Target, a protein adenylyltransferase from Methanotrichaceae (possibly a single domain of it): MGTEMTGSNKEEEGSLDEILYILSKNKPVLAERYKVKSLGVFGSQVRGEARRDSDVDILVEFEETPDLFRFMDLEDDLVALLRRRVDLVTKRALKGNIGKRILSEVVEV

Starting binder, a nanobody: QVQLQESGGGLVQAGGSLRLSCAASGSISSFYFMTWYRQAPGKQREWVATMTSDGRIWYASSVEGRFTLSRDNAKNTVYLQMNSLKPEDTAVYYCNLDRRYRDYWGQGTQVTVSS

The site is mostly helical. One stretch of the target presents Glu18, Tyr21, Ile22, Lys25, Val29, Glu32 and Arg33, and another presents Asp77, Ala80 and Leu81, with Arg83 in a nearby loop. The nanobody meets them with all three CDRs and part of its framework. Numbering runs sequentially along each chain and follows no antibody scheme. All structures and binding changes here come from a computational model, and none is measured.

## Candidate 1: D98Q

Asp98, in the binder's CDR3, lies against the target's Tyr21 and Lys25, with a hydrogen bond to the first and a salt bridge to the second. Owing to D98Q, the complex is predicted to weaken. The variant cannot be placed reliably, so its contacts are unknown. Glutamine is longer and neutral, and probably cannot replace a short acid paired with lysine. The starting design stays.

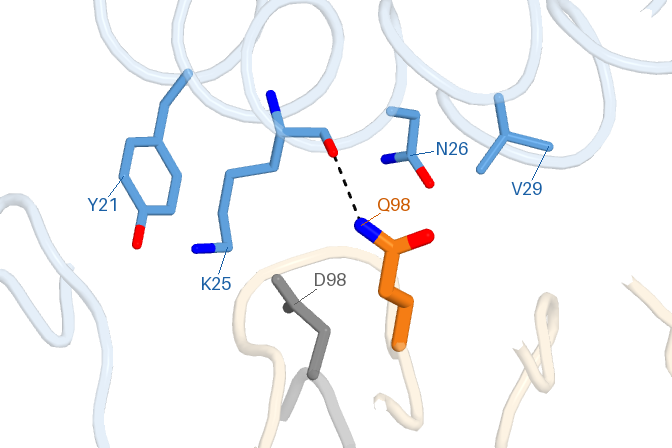
D98Q beside target Tyr21 and Lys25, with the old side chain gray, the new one orange and target residues blue. Throughout, dashed lines are the polar contacts of just the one model drawn; only those that persist from model to model count as bonds in the text.

## Candidate 2: W58M

Trp58, in CDR2, rests against the target's Val29, Arg33, Asp77 and Leu81. Predicted binding after W58M: improved. Met58 keeps the last three contacts, while the binder's Phe33, Trp47 and Arg56 gain packing against target Lys25, Arg33 and Asp77, respectively. A slimmer, flexible hydrophobic side chain may let its neighbors settle closer. The mutation is carried forward.

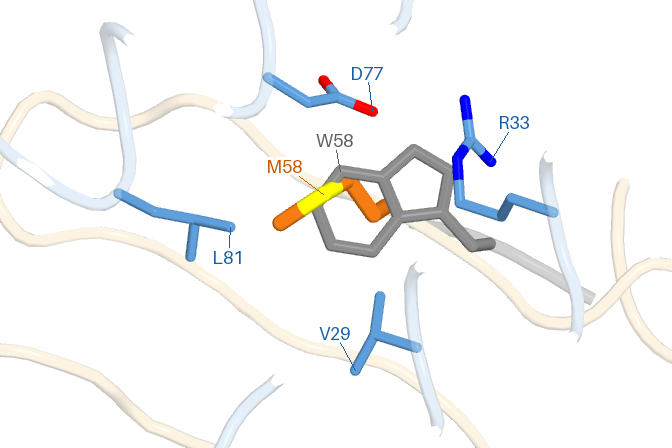
W58M with target Val29, Arg33, Asp77 and Leu81.

## Candidate 3: Y32W

Tyr32, in CDR1, hydrogen-bonds to the target's Glu18 and touches Ile22. Compared with the best design so far, Y32W produces tighter modelled binding. Trp32 gives up the hydrogen bond but lies across target Glu18, Tyr21, Ile22 and Arg83. The broader ring probably buries enough surface to outweigh the lost bond, and it is kept.

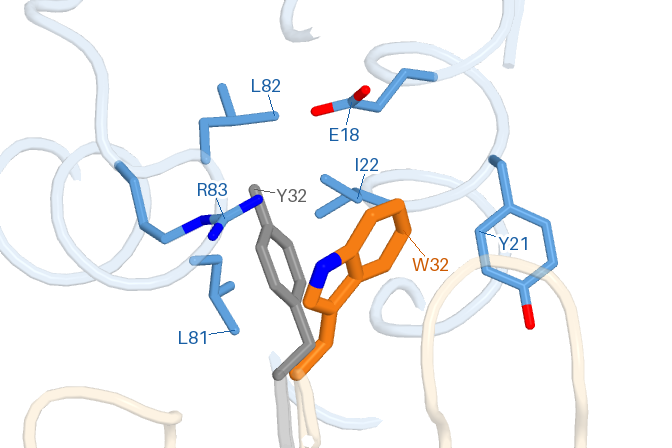
Y32W with target Glu18, Tyr21, Ile22 and Arg83.

## Candidate 4: R56Y and Y101W

Arg56, in CDR2, forms a salt bridge with the target's Asp77 and also touches Asp76 and Ala80. Tyr101, in CDR3, contacts target Glu18 and Tyr21 and hydrogen-bonds to the Glu18 backbone. With R56Y and Y101W together, predicted binding moves upward.

Tyr56 hydrogen-bonds to Asp77 and sits against it and Ala80, while Trp101 spreads over target Lys10, Glu11, Asp17 and Glu18. Aromatic rings can cover the carbon portions of charged side chains, which may help here. Neither mutation can be credited alone, and both are carried forward.

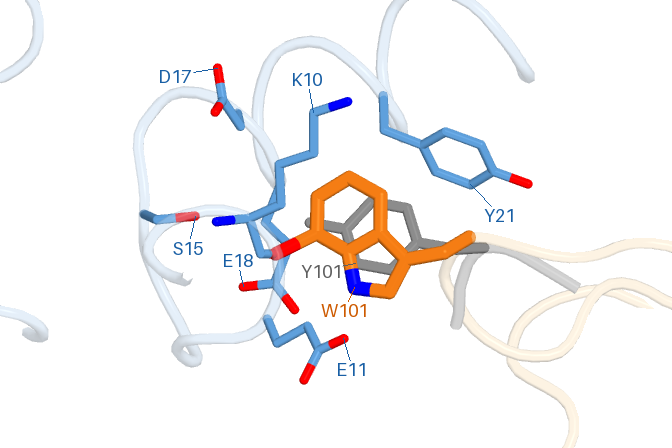
Y101W with target Lys10, Glu11, Asp17, Glu18 and Tyr21.

## Candidate 5: Y59L and D103G

Tyr59, in CDR2, makes a backbone hydrogen bond with the target's Arg33, and Asp103, in CDR3, forms a salt bridge with target Lys25. With Y59L and D103G, the modelled complex holds about as well as before.

Leu59 keeps the backbone bond. Gly103 has no lasting contact, and the binder's Trp101 leaves target Lys10 and Glu11. The lost salt bridge may be dispensable because Asp98 also pairs with Lys25, though the two mutations could offset each other. Neither is kept.

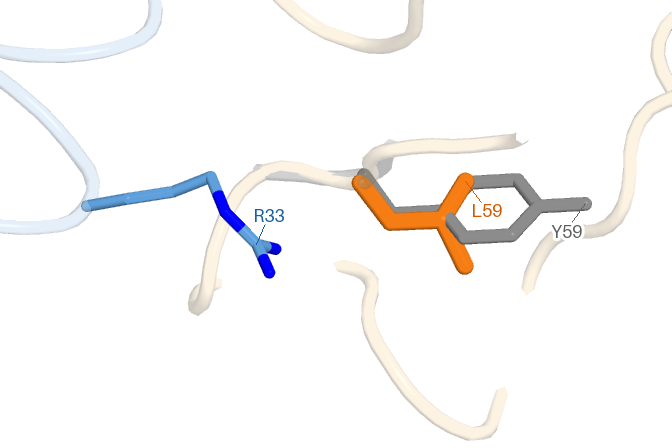
Y59L beside target Arg33.

## Candidate 6: F33D

Phe33, in CDR1, sits against the target's Ile22, Lys25 and Leu81. Predicted binding after F33D: greatly reduced. No dependable binding arrangement emerges. The likely cause is that aspartate removes the ring and puts a charge beside two hydrophobic residues, where shedding water is costly. Phe33 stays.

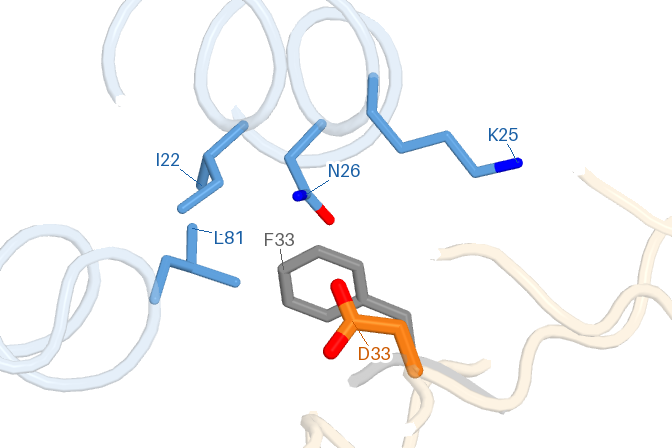
F33D, laid onto the earlier design's pose, with target Ile22, Lys25 and Leu81.

## Candidate 7: Y56M and D98N

The binder's Tyr56 hydrogen-bonds to target Asp77 and touches Ala80, while Asp98 holds target Tyr21 and Lys25. Against the best design so far, Y56M with D98N produces much looser predicted binding. The variant's position on the target is uncertain. Methionine lacks tyrosine's hydroxyl and asparagine lacks aspartate's charge, so either or both could be responsible. Both are dropped.

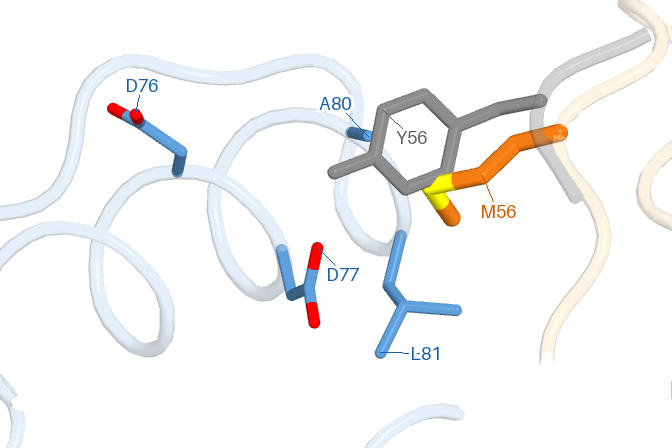
Y56M with target Asp76, Asp77, Ala80 and Leu81.

## Candidate 8: N96S and D98E

Asn96, in CDR3, hydrogen-bonds to the target's Lys25, the same lysine that pairs with the binder's Asp98. For N96S with D98E, the direction of predicted binding is steeply downward.

Ser96 makes no persistent contact, and Glu98 only grazes Lys25. The binder's Arg99 gains a backbone hydrogen bond with target Tyr21, but Trp101 loses target Lys10, Glu11 and Glu18. Retaining the charge is not enough in this pair, which suggests that side-chain length matters around the lysine. Neither mutation is kept.

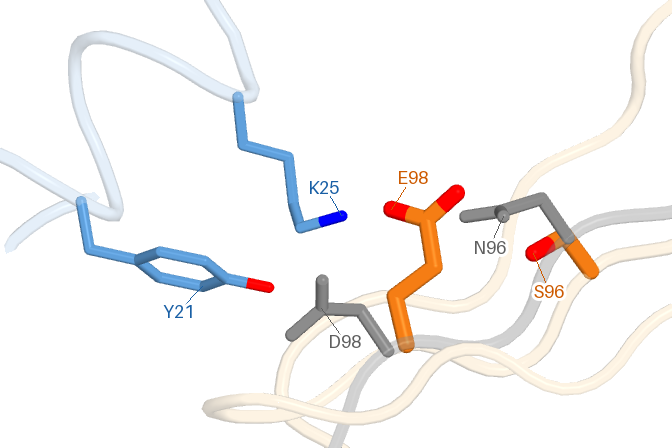
D98E and N96S with target Tyr21 and Lys25.

## Candidate 9: M58N

In the best design so far, Met58 contacts the target's Val29, Arg33, Asp77 and Leu81. Owing to M58N, the complex is expected to weaken severely. The model finds no convincing placement for it. Both tryptophan and methionine offer nonpolar surface to Val29 and Leu81, which a short polar amide probably cannot supply. Met58 stays.

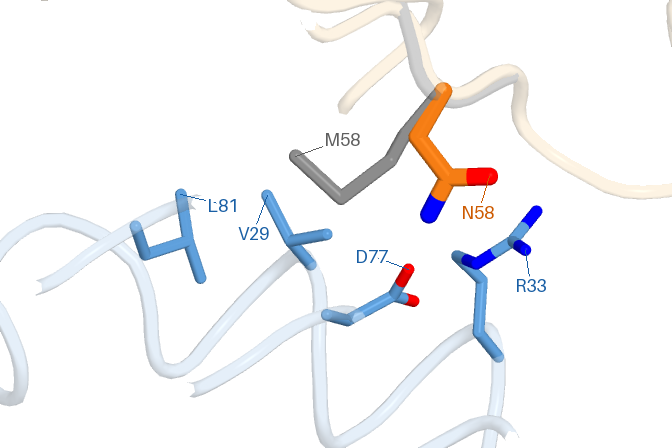
M58N, laid onto the earlier design's pose, with target Val29, Arg33, Asp77 and Leu81.

## Candidate 10: Y59W and R100Y

The binder's Tyr59 bonds through its backbone to target Arg33, and Arg100, in CDR3, forms a salt bridge with target Glu18. Computed binding after Y59W and R100Y: much reduced.

Trp59 keeps the backbone bond, while Tyr100 trades the salt bridge for contact with target Tyr21. The binder also loses Met58's contact with Arg33, Ser61's backbone bond with Glu32 and Trp101's contact with Lys10. The missing charge and the added bulk at position 59 are both plausible causes. The pair is dropped.

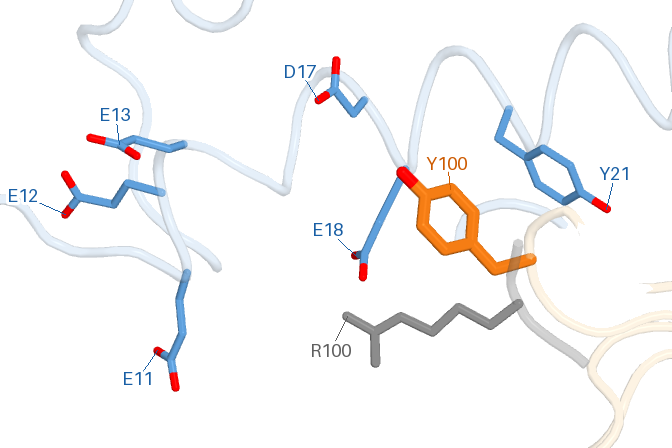
R100Y with target Asp17, Glu18 and Tyr21.

## Candidate 11: F33I

The binder's Phe33 spans target Ile22, Lys25 and Leu81. Relative to the best design so far, F33I produces far looser modelled binding. Ile33 reaches only Leu81. The binder's Phe31 picks up target Arg83, but Ser53 loses its hydrogen bond to that residue, Met58 loses Val29, and Tyr59 loses its backbone bond with Arg33. Hydrophobicity alone seems insufficient without the ring's reach, and Phe33 is retained.

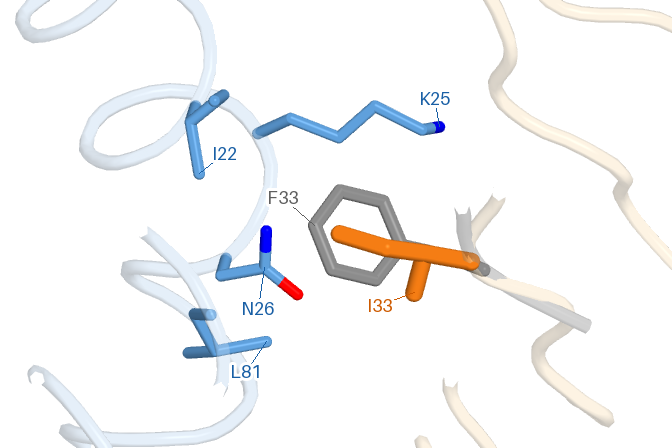
F33I with target Ile22, Lys25 and Leu81.

## Candidate 12: Y59F

The binder's Tyr59 meets target Arg33 through a backbone hydrogen bond. For Y59F, predicted binding shows no clear movement either way. Phe59 keeps the bond, as leucine and tryptophan do, so the hydroxyl appears to add little. The best design so far is unchanged.

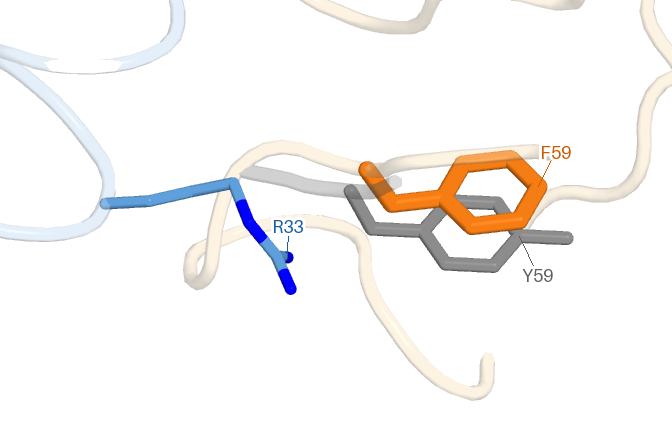
Y59F beside target Arg33.

## Candidate 13: R100S

The binder's Arg100 pairs with target Glu18. Owing to R100S, the modelled complex weakens. Ser100 makes no consistent contact, and neighboring Trp101 loses target Lys10 and Glu11. Arginine probably both complements this acidic patch and helps position the loop, a reading that also fits the tyrosine variant. Arg100 stays.

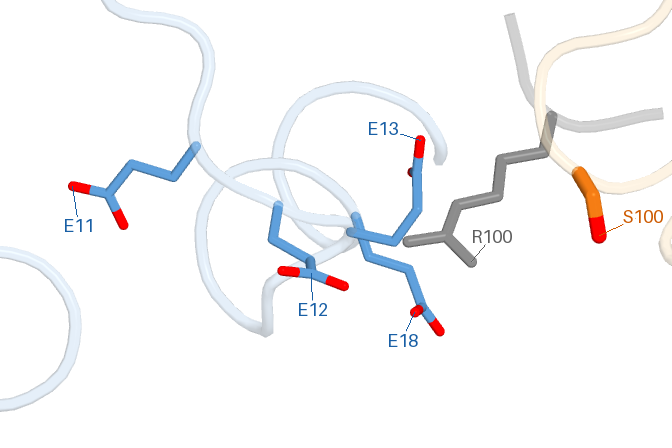
R100S with target Glu11, Glu12, Glu13 and Glu18.

## Candidate 14: D98L

The binder's Asp98 supplies a hydrogen bond to target Tyr21 and a salt bridge to Lys25. Predicted binding after D98L: sharply reduced. Leu98 touches both residues but makes neither bond. The binder also loses Asn96's hydrogen bond to Lys25, Ser53's to Arg83, and Trp101's contact with Lys10. Filling the space apparently cannot replace the polar network, so Asp98 stays.

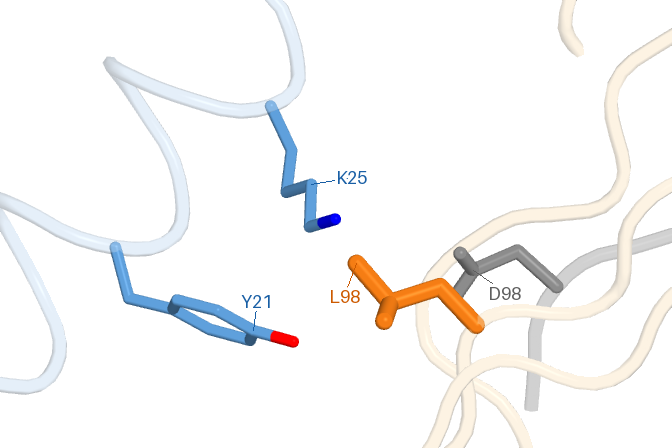
D98L with target Tyr21 and Lys25.

## Candidate 15: T52Y

Thr52, in CDR2, only brushes the target's Ala80 and Leu81. Compared with the best design so far, T52Y produces much looser computed binding. Tyr52 hydrogen-bonds to target Asn26 and lies against it and Leu81, but the binder's Phe33 loses Leu81 and Asn96 loses its bond to Lys25. The large ring may crowd out more valuable contacts, and it is not kept.

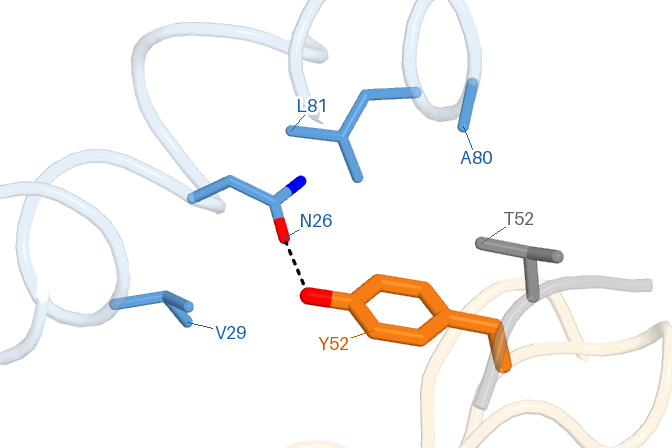
T52Y with target Asn26, Val29, Ala80 and Leu81.

## Candidate 16: F33M

The ring of the binder's Phe33 touches target Ile22, Lys25 and Leu81. With F33M, predicted binding heads far downward. Met33 exchanges all three partners for target Asn26, while the binder's Trp32 gains contact with Leu82. A flexible chain probably cannot stand in for a flat, rigid ring here. The mutation is dropped.

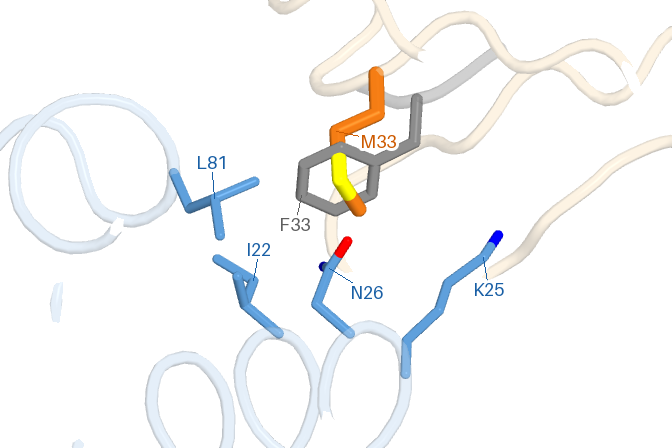
F33M with target Ile22, Lys25, Asn26 and Leu81.

## The resulting design and what the target favors

The best design overall is candidate 4, which carries Y32W, R56Y, W58M and Y101W. It is predicted to bind much more strongly than the starting nanobody, with a confidently modelled interface.

Final sequence: QVQLQESGGGLVQAGGSLRLSCAASGSISSFWFMTWYRQAPGKQREWVATMTSDGYIMYASSVEGRFTLSRDNAKNTVYLQMNSLKPEDTAVYYCNLDRRWRDYWGQGTQVTVSS

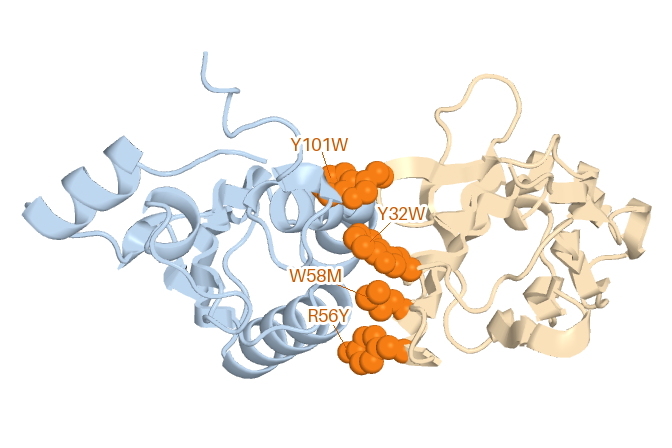
The whole final complex, with the target pale blue, the binder pale orange and side chains that differ from the start as orange spheres.

The predictions favor a hydrophobic center with precisely placed charges beside it. Binder position 33 needs its phenylalanine ring against target Ile22, Lys25 and Leu81. Position 58 does best with methionine near target Val29 and Leu81. At position 98, the short acid aspartate suits target Tyr21 and Lys25, supported by the binder's Asn96, and position 100 favors arginine opposite target Glu18.

Larger aromatics are favored around this center: Tyr56 and Trp101 as a pair, and Trp32, although its contacts are not consistent across models. The binder's Trp47, Ala60 and Ser61 meet the target around Glu32, and Ser53 and Asp54 hold target Arg83, but these positions are untested. Position 59 binds through its backbone and accepts phenylalanine, while Asp103 appears expendable, at least alongside Y59L.

The predictions argue against replacing Phe33 even with an aliphatic hydrophobe, altering the charge or length of Asp98, putting a short polar residue at 58, removing the charge at 100, or adding a bulky ring at 52.